The starting design is a 68-residue minibinder that sits on its target, a Knr4/Smi1-like domain-containing protein from Bacillota, mainly through two strands and a helix.

Target: MRYLSEIIGLLNNDRIPMNPCTNEDLTQVKEAIGDNELPEAYIEFLKIMGRGTEHTFLRGHSCFMDELLILNEGGQELLEENEFSKKLNENDFVFWMSQGCMFCFFKLDEGDNPPIYFYSESTDQDDFYKIADSFTEFLLAMYTKDKDVFKKKN

Starting binder: NKGDYELEVTELPPVPGIPYIRVRVLWKGFKVAIRYFNKDELETEAVKRKMRDLLDYAEGLIEYLKRQ

Here is the predicted structure of the unmutated complex.
């Protein structure tokens, strides 16, 4: 793994199971983006844990293959319902959504470990904004957040 | 409790061979949560857990809103 070695190490140390996408799954994702190419860091994510983590890492979020391919439509609907001033375009790939009130996307033309953009329906902004400088930083931030939440509950 | 909200279930056009449904949780006509499910996997334990997560989130948000 070129990009995800650190997050995979953390998840293995916590004994978090990771279920990969199948080759058929990867073909479906590639077909959904037409002539664009997926960022390599995201391909690594799909190949390692694209089918889930058994309700552990990233639990409660829509970001795995069983929900993935509807998320762009979900994001478009949310923007339209909230009458947001911007729209998603053909280069925007929504890879994460939470409860139909917020989503994250990257742009298919911003490299192999792209920045992550964010929308929340509670926003007071009139544009999307960058929540992480890269996809791997996004994953590490989500991992750190999960550890803090679990520690307080226990 | 269950009588405080409604579920709106909508079948969506297939996305490359996947028959998604959209489940919206409505409280007093207000959308409080949405999630998408693969219609062909509704009986799986994974989908049952995701549905429970959706409802737990929605019930928590409704309780918060009642106190405002």
């Amino acid at each position: 793994m070129r990009y995800l070695s650190e997050i995979i190490g953390l998840l293995n140390n916590d004994r978090i199971p990771m279920n990969p996408c199948t080759n058929e799954d990867l073909t479906q994702v590639k077909e959904a983006i037409g002539d664009n190419e997926l960022p390599e860091a995201y391909i690594e994510f799909l190949k390692i844990m694209g089918r889930g983590t058994e309700h552990t890492f990233l639990r409660g979020h829509s970001c795995f293959m069983d929900e993935l391919l509807i998320l762009n439509e979900g994001g478009q609907e949310l923007l339209e319902e909230n009458e947001f001033s911007k729209k998603l375009n053909e280069n925007d790939f929504v890879f994460w959504m939470s409860q139909g009130c917020m989503f994250c996307f990257f742009k298919l033309d911003e490299g192999d470990n792209p920045p992550i953009y964010f929308y929340s329906e509670s926003t007071d902004q009139d544009d999307f904004y960058k929540i992480a400088d890269s996809f791997t930083e996004f994953l590490l931030a989500m991992y750190t957040k999960d550890k803090d939440v679990f520690k307080k509950k226990n | 409790n269950k009588g405080d909200y409604e579920l709106e279930v909508t079948e969506l056009p297939p996305v490359p061979g996947i028959p998604y449904i959209r489940v919206r949780v409505l409280w007093k006509g207000f959308k409080v949560a949405i999630r998408y499910f693969n219609k062909d996997e509704l009986e799986t334990e994974a989908v049952k857990r995701k549905m429970r997560d959706l409802l737990d989130y929605a019930e928590g948000l409704i309780e918060y809103l009642k106190r405002q």

Binder strand 3 pairs with the target's loop backbone at Gln99 and Gly100, strand 2 faces a helix bearing Ile70, Glu77 and Glu81, and helix 1 meets nearby target loops. All structures and binding effects here come from computation, and none was measured in a lab. Each round mutates the parent, meaning the best design so far.

## Round 1: R22E and R35L

Binder Arg22, on strand 2, forms a salt bridge with target Glu77. Arg35, on strand 3, pairs with target Glu67 and hydrogen-bonds to Ser62 and the His61 backbone. Computed binding goes down sharply, and no reliable pose emerges. Removing two positive charges and adding a negative one probably suits this acidic surface poorly.

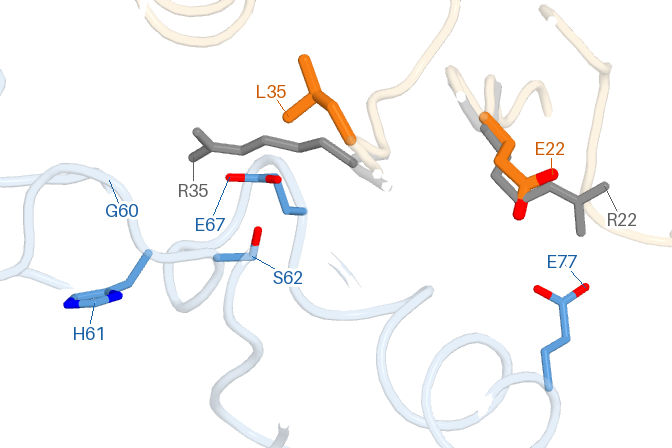
R35L and R22E overlaid on the parent's pose near target Ser62, Glu67 and Glu77, with old side chains gray, new ones orange and target residues blue. Throughout, dashed lines are the polar contacts of just the one model drawn; a bond that most other predictions lack is treated as absent in the text.

## Round 2: Y20V and R49N

Tyr20, on strand 2, lies against target Glu67, Leu69 and Ile70 and hydrogen-bonds to the Leu69 backbone. Arg49, on helix 1, touches target His55. The variant is inferior by the score, and its placement is uncertain. Valine may cover too little surface, though either mutation could be responsible.

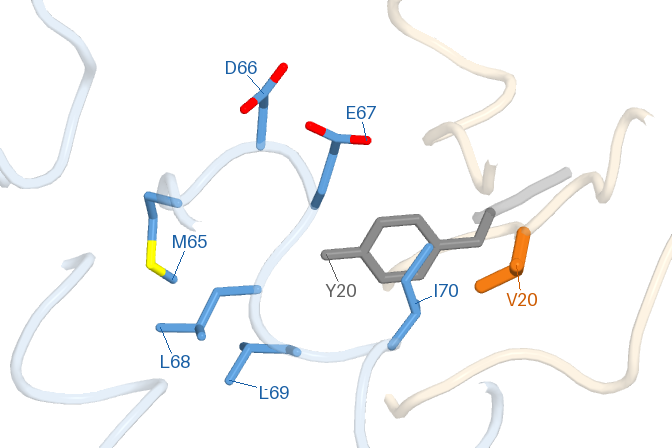
Y20V beside target Glu67, Leu69 and Ile70.

## Round 3: Y20K and Y36K

Both tyrosines rest on target Ile70, and Tyr36, on strand 3, also touches target Gly74 and hydrogen-bonds to Glu77. The modelled interface deteriorates badly, leaving no dependable pose. Even near acidic residues, lysines apparently cannot replace the packing of both rings.

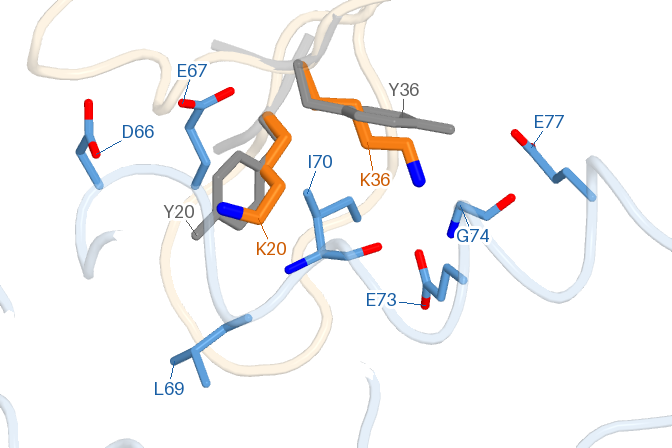
Y20K and Y36K overlaid on the parent's pose near target Leu69, Ile70 and Glu77.

## Round 4: R35K

This swaps the binder arginine that contacts target His61, Ser62 and Glu67 for another cation. Computed binding is essentially unchanged, and the parent stays. Lysine keeps those partners and adds the target's Gly60 backbone, so either basic side chain seems to serve.

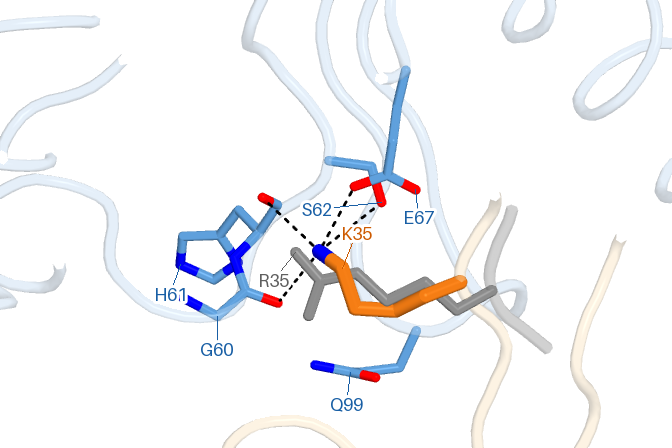
R35K among target Gly60, His61, Ser62 and Glu67.

## Round 5: R35Q

The same arginine, paired with target Glu67, becomes polar but neutral. Computed binding goes down, with no trustworthy pose to inspect. Set beside lysine, this suggests that the positive charge matters.

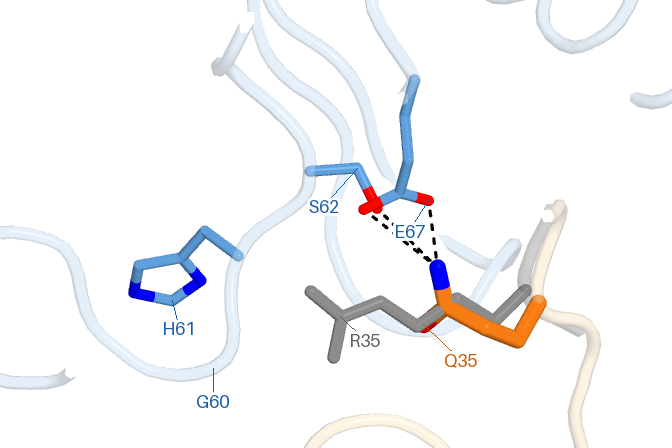
R35Q near target His61, Ser62 and Glu67.

## Round 6: P16Q and N38Q

Binder loop residue Pro16 hydrogen-bonds through its backbone to target Gln28, while Asn38, on strand 3, only grazes target Asp66. The modelled interface improves greatly, making this the parent. Gln16 bonds to the target's Gln28 backbone and touches Ala32, and Gln38 settles against target Asp66 and bonds to its backbone. The glutamines' reach plausibly helps, but their contributions cannot be separated.

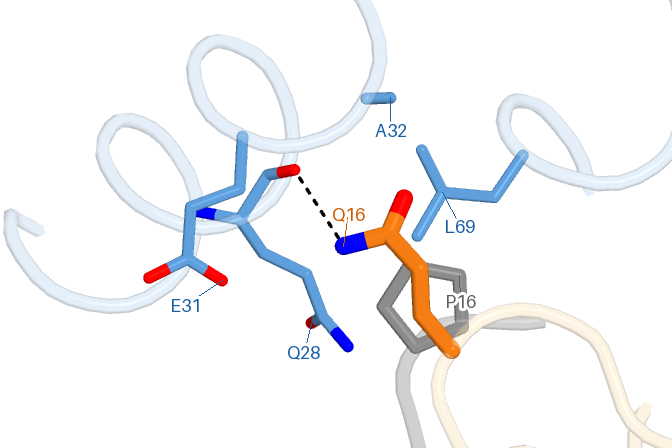
P16Q beside target Gln28, Glu31 and Ala32.

## Round 7: I34G

Ile34, on strand 3, makes the backbone pairing with target Gln99 and Gly100 and also leans on Gly100. Glycine is superior by the score and is carried forward. The pairing survives, while binder Gln16 gains a hydrogen bond to target Glu31 and binder Arg24 a salt bridge to target Glu77. Removing bulk may let the sheet seat more comfortably.

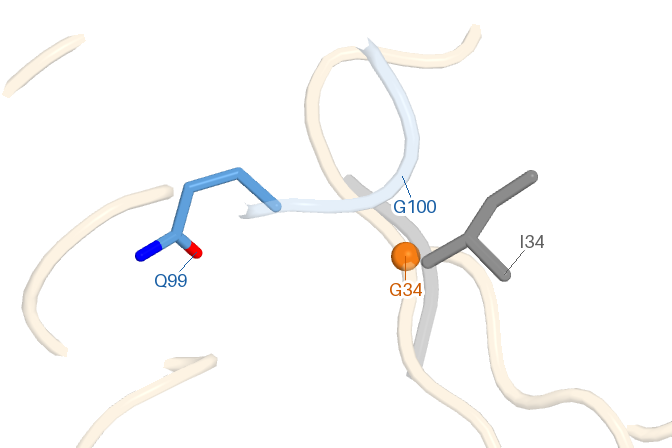
I34G opposite target Gln99 and Gly100.

## Round 8: Q16T, Q38R and A46K

Binder Gln16 bonds to target Gln28 and Glu31, Gln38 bonds to target Asp66, and Ala46, on helix 1, brushes target His55. Computed binding drops steeply. Thr16 loses the hydrogen bonds. Arg38 and Lys46 both put positive charge near target Arg51, although Lys46 bonds to its backbone. Shorter reach and repulsion may both contribute.

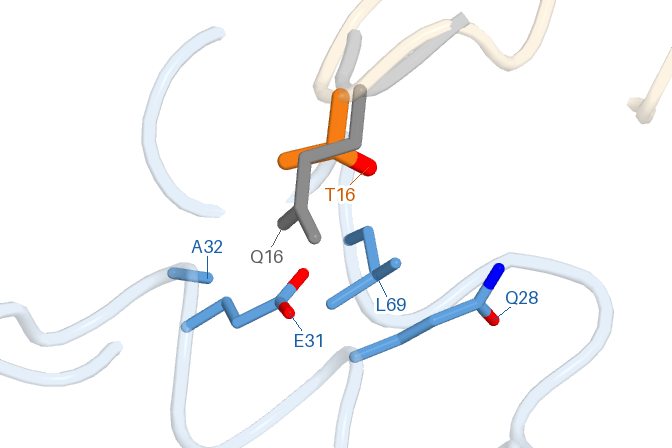
Q16T near target Gln28, Glu31 and Leu69.

## Round 9: Y20H, K31G and Y57V

Binder Tyr20 touches target Ile70. Lys31, on strand 3, engages target Glu121 and the Gly100 backbone, and Tyr57, on helix 1, rests on target Gln99. By the score, the result is far inferior. The binder shifts: His20 keeps target Ile70, Gly31 makes little contact, and Val57 meets target Gly60. Losing the lysine's anchoring is one possible cause.

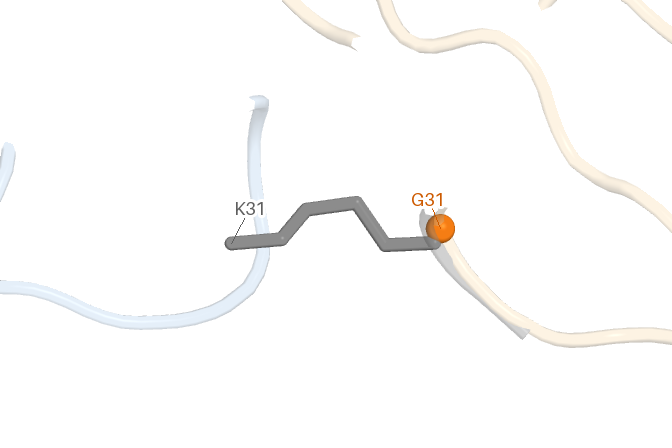
K31G with the parent overlaid on the new pose, and no target residue near enough to draw.

## Round 10: V15Y, G34N and K50H

Binder loop residue Val15 touches target Leu69, Gly34 supplies the backbone pairing, and Lys50, on helix 1, bridges target Asp66 and Glu67. The modelled interface deteriorates severely. Tyr15 spreads over target Leu69, Ile70 and Glu73 and Asn34 keeps the pairing, but His50 only hydrogen-bonds to target Asp66. Lost salt bridges, along with lost bonds from binder Gln16, may outweigh the added packing.

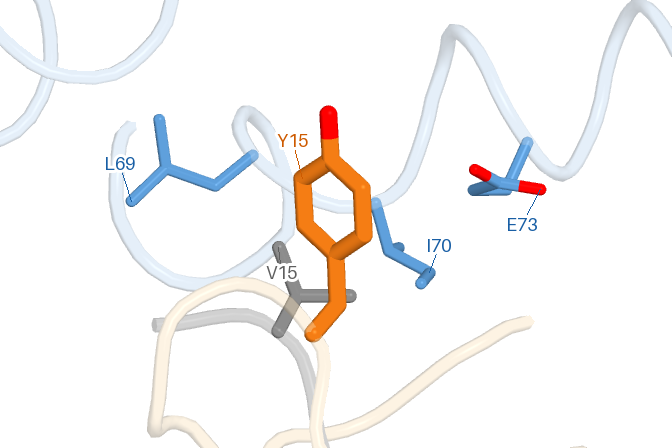
V15Y against target Leu69, Ile70 and Glu73.

## Round 11: Q16N, Y20F and R35W

In the parent, Gln16 reaches target Gln28 and Glu31, Tyr20 covers target Ile70, and Arg35 holds target His61, Ser62 and Glu67. Computed binding goes down a long way. Asn16 keeps only target Gln28, Phe20 packs more broadly, and Trp35 bonds only to the target's Gly60 backbone. Given round 5, the missing charge is a likely contributor.

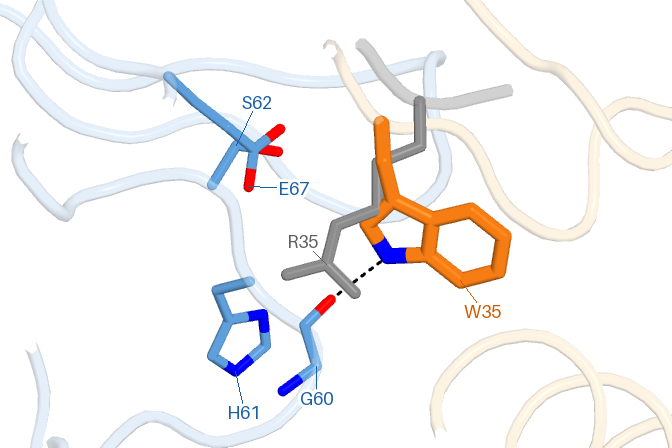
R35W beside target Gly60, Ser62 and Glu67.

## Round 12: Y36V

Binder Tyr36 lies across target Ile70, Gly74 and Met97 and hydrogen-bonds to Glu77. Valine is inferior by the score. It retains only target Ile70, suggesting that this site rewards tyrosine's reach, its hydroxyl or both.

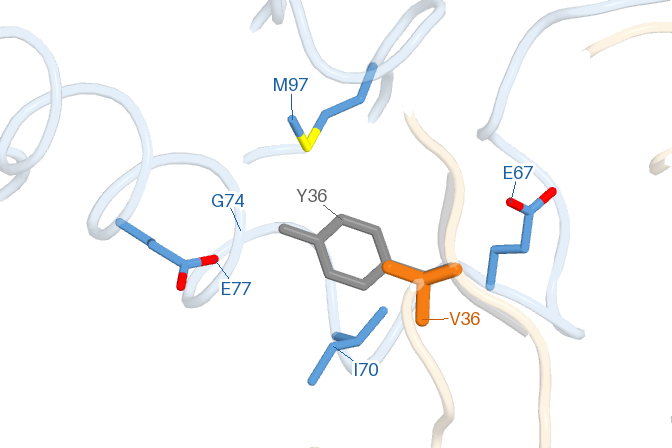
Y36V near target Ile70, Gly74, Glu77 and Met97.

## Round 13: Y20F

Binder Tyr20, resting on target Ile70, loses its hydroxyl. Computed binding holds about level, so the parent remains. Phenylalanine contacts target Leu69 and Ile70, implying that the ring alone is enough.

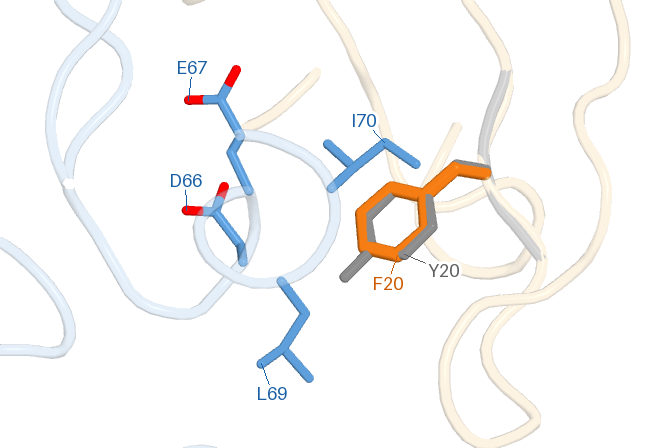
Y20F beside target Leu69 and Ile70.

## Round 14: L12K, Y20F and V47S

The binder's Tyr20 and loop residue Leu12 both touch target Ile70, while Val47, on helix 1, has no consistent target partner. The modelled interface improves, and all three mutations enter the parent. Lys12 forms a salt bridge with target Glu77, Phe20 covers target Leu69 and Ile70, and Ser47 still lacks a partner. Since Y20F alone changes little, the new bridge is a plausible reason, though contacts cannot reveal what V47S contributes.

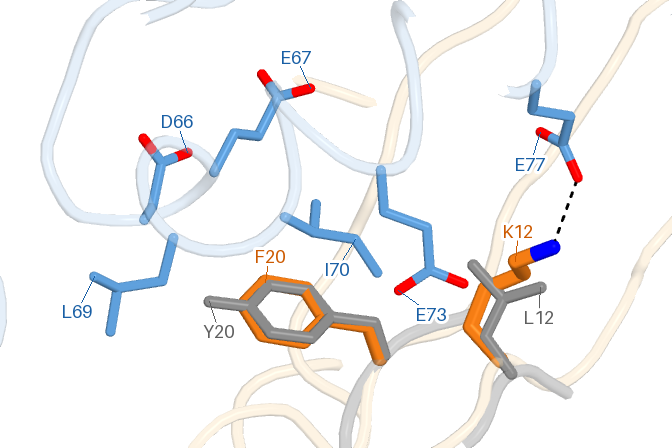
Y20F and L12K near target Leu69, Ile70 and Glu77.

## Round 15: F20R, G34N and R35Q

Binder Phe20 covers target Leu69 and Ile70, Gly34 pairs with target Gln99 and Gly100, and Arg35 engages target His61, Ser62 and Glu67. Computed binding falls heavily, and the binder cannot be placed reliably. R35Q is already unfavorable alone, and putting arginine on a hydrophobic patch probably adds to the cost.

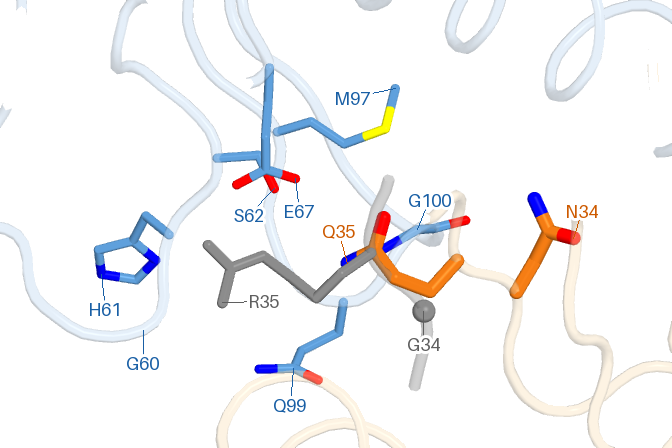
R35Q and G34N near target Ser62, Glu67, Gln99 and Gly100.

## Round 16: Y57W

Binder Tyr57 rests on target Gln99 and hydrogen-bonds to it. The variant is comparable by the score and is not kept. Tryptophan preserves the packing without the bond, which therefore seems dispensable.

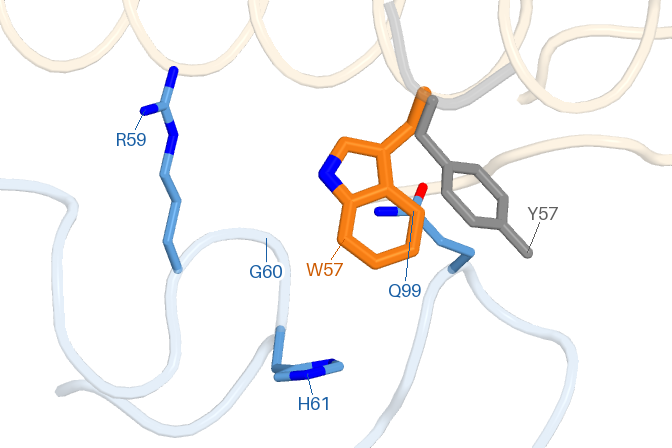
Y57W beside target Gly60 and Gln99.

## What the predictions favor

The best design comes from round 14 and carries L12K, P16Q, Y20F, I34G, N38Q and V47S. It is far superior to the start by the score, and its interface is confidently predicted.

Final binder: NKGDYELEVTEKPPVQGIPFIRVRVLWKGFKVAGRYFQKDELETEASKRKMRDLLDYAEGLIEYLKRQ

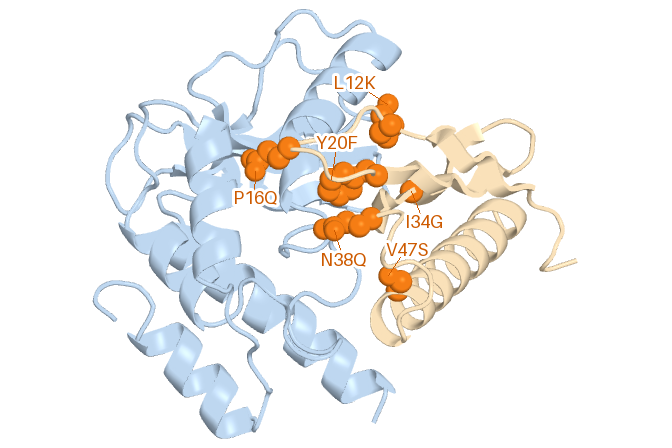
The final complex, with the target pale blue, the binder pale orange and side chains that differ from the start as orange spheres.

The predictions favor positive binder side chains facing the target's acids. The clearest case is position 35, where arginine or lysine meets target Glu67. In the final model, binder Lys12, Arg22 and Arg24 also line the target's Glu77 and Glu81 patch, Lys31 meets target Glu121, and Lys50 meets target Asp66 and Glu67, though none of these is tested alone.

Around target Ile70, the preference is for aromatic rings: phenylalanine or tyrosine at binder position 20, and tyrosine at 36. Position 57 accepts tyrosine or tryptophan. Glycine suits the backbone pairing at 34, and glutamines at 16 and 38, favored as a pair, reach the target's backbone.

The predictions argue against an uncharged residue at 35 or a short one at 36. Less directly, they also disfavor small or charged residues at 20, removing the surrounding salt bridges, and adding positive charge near target Arg51.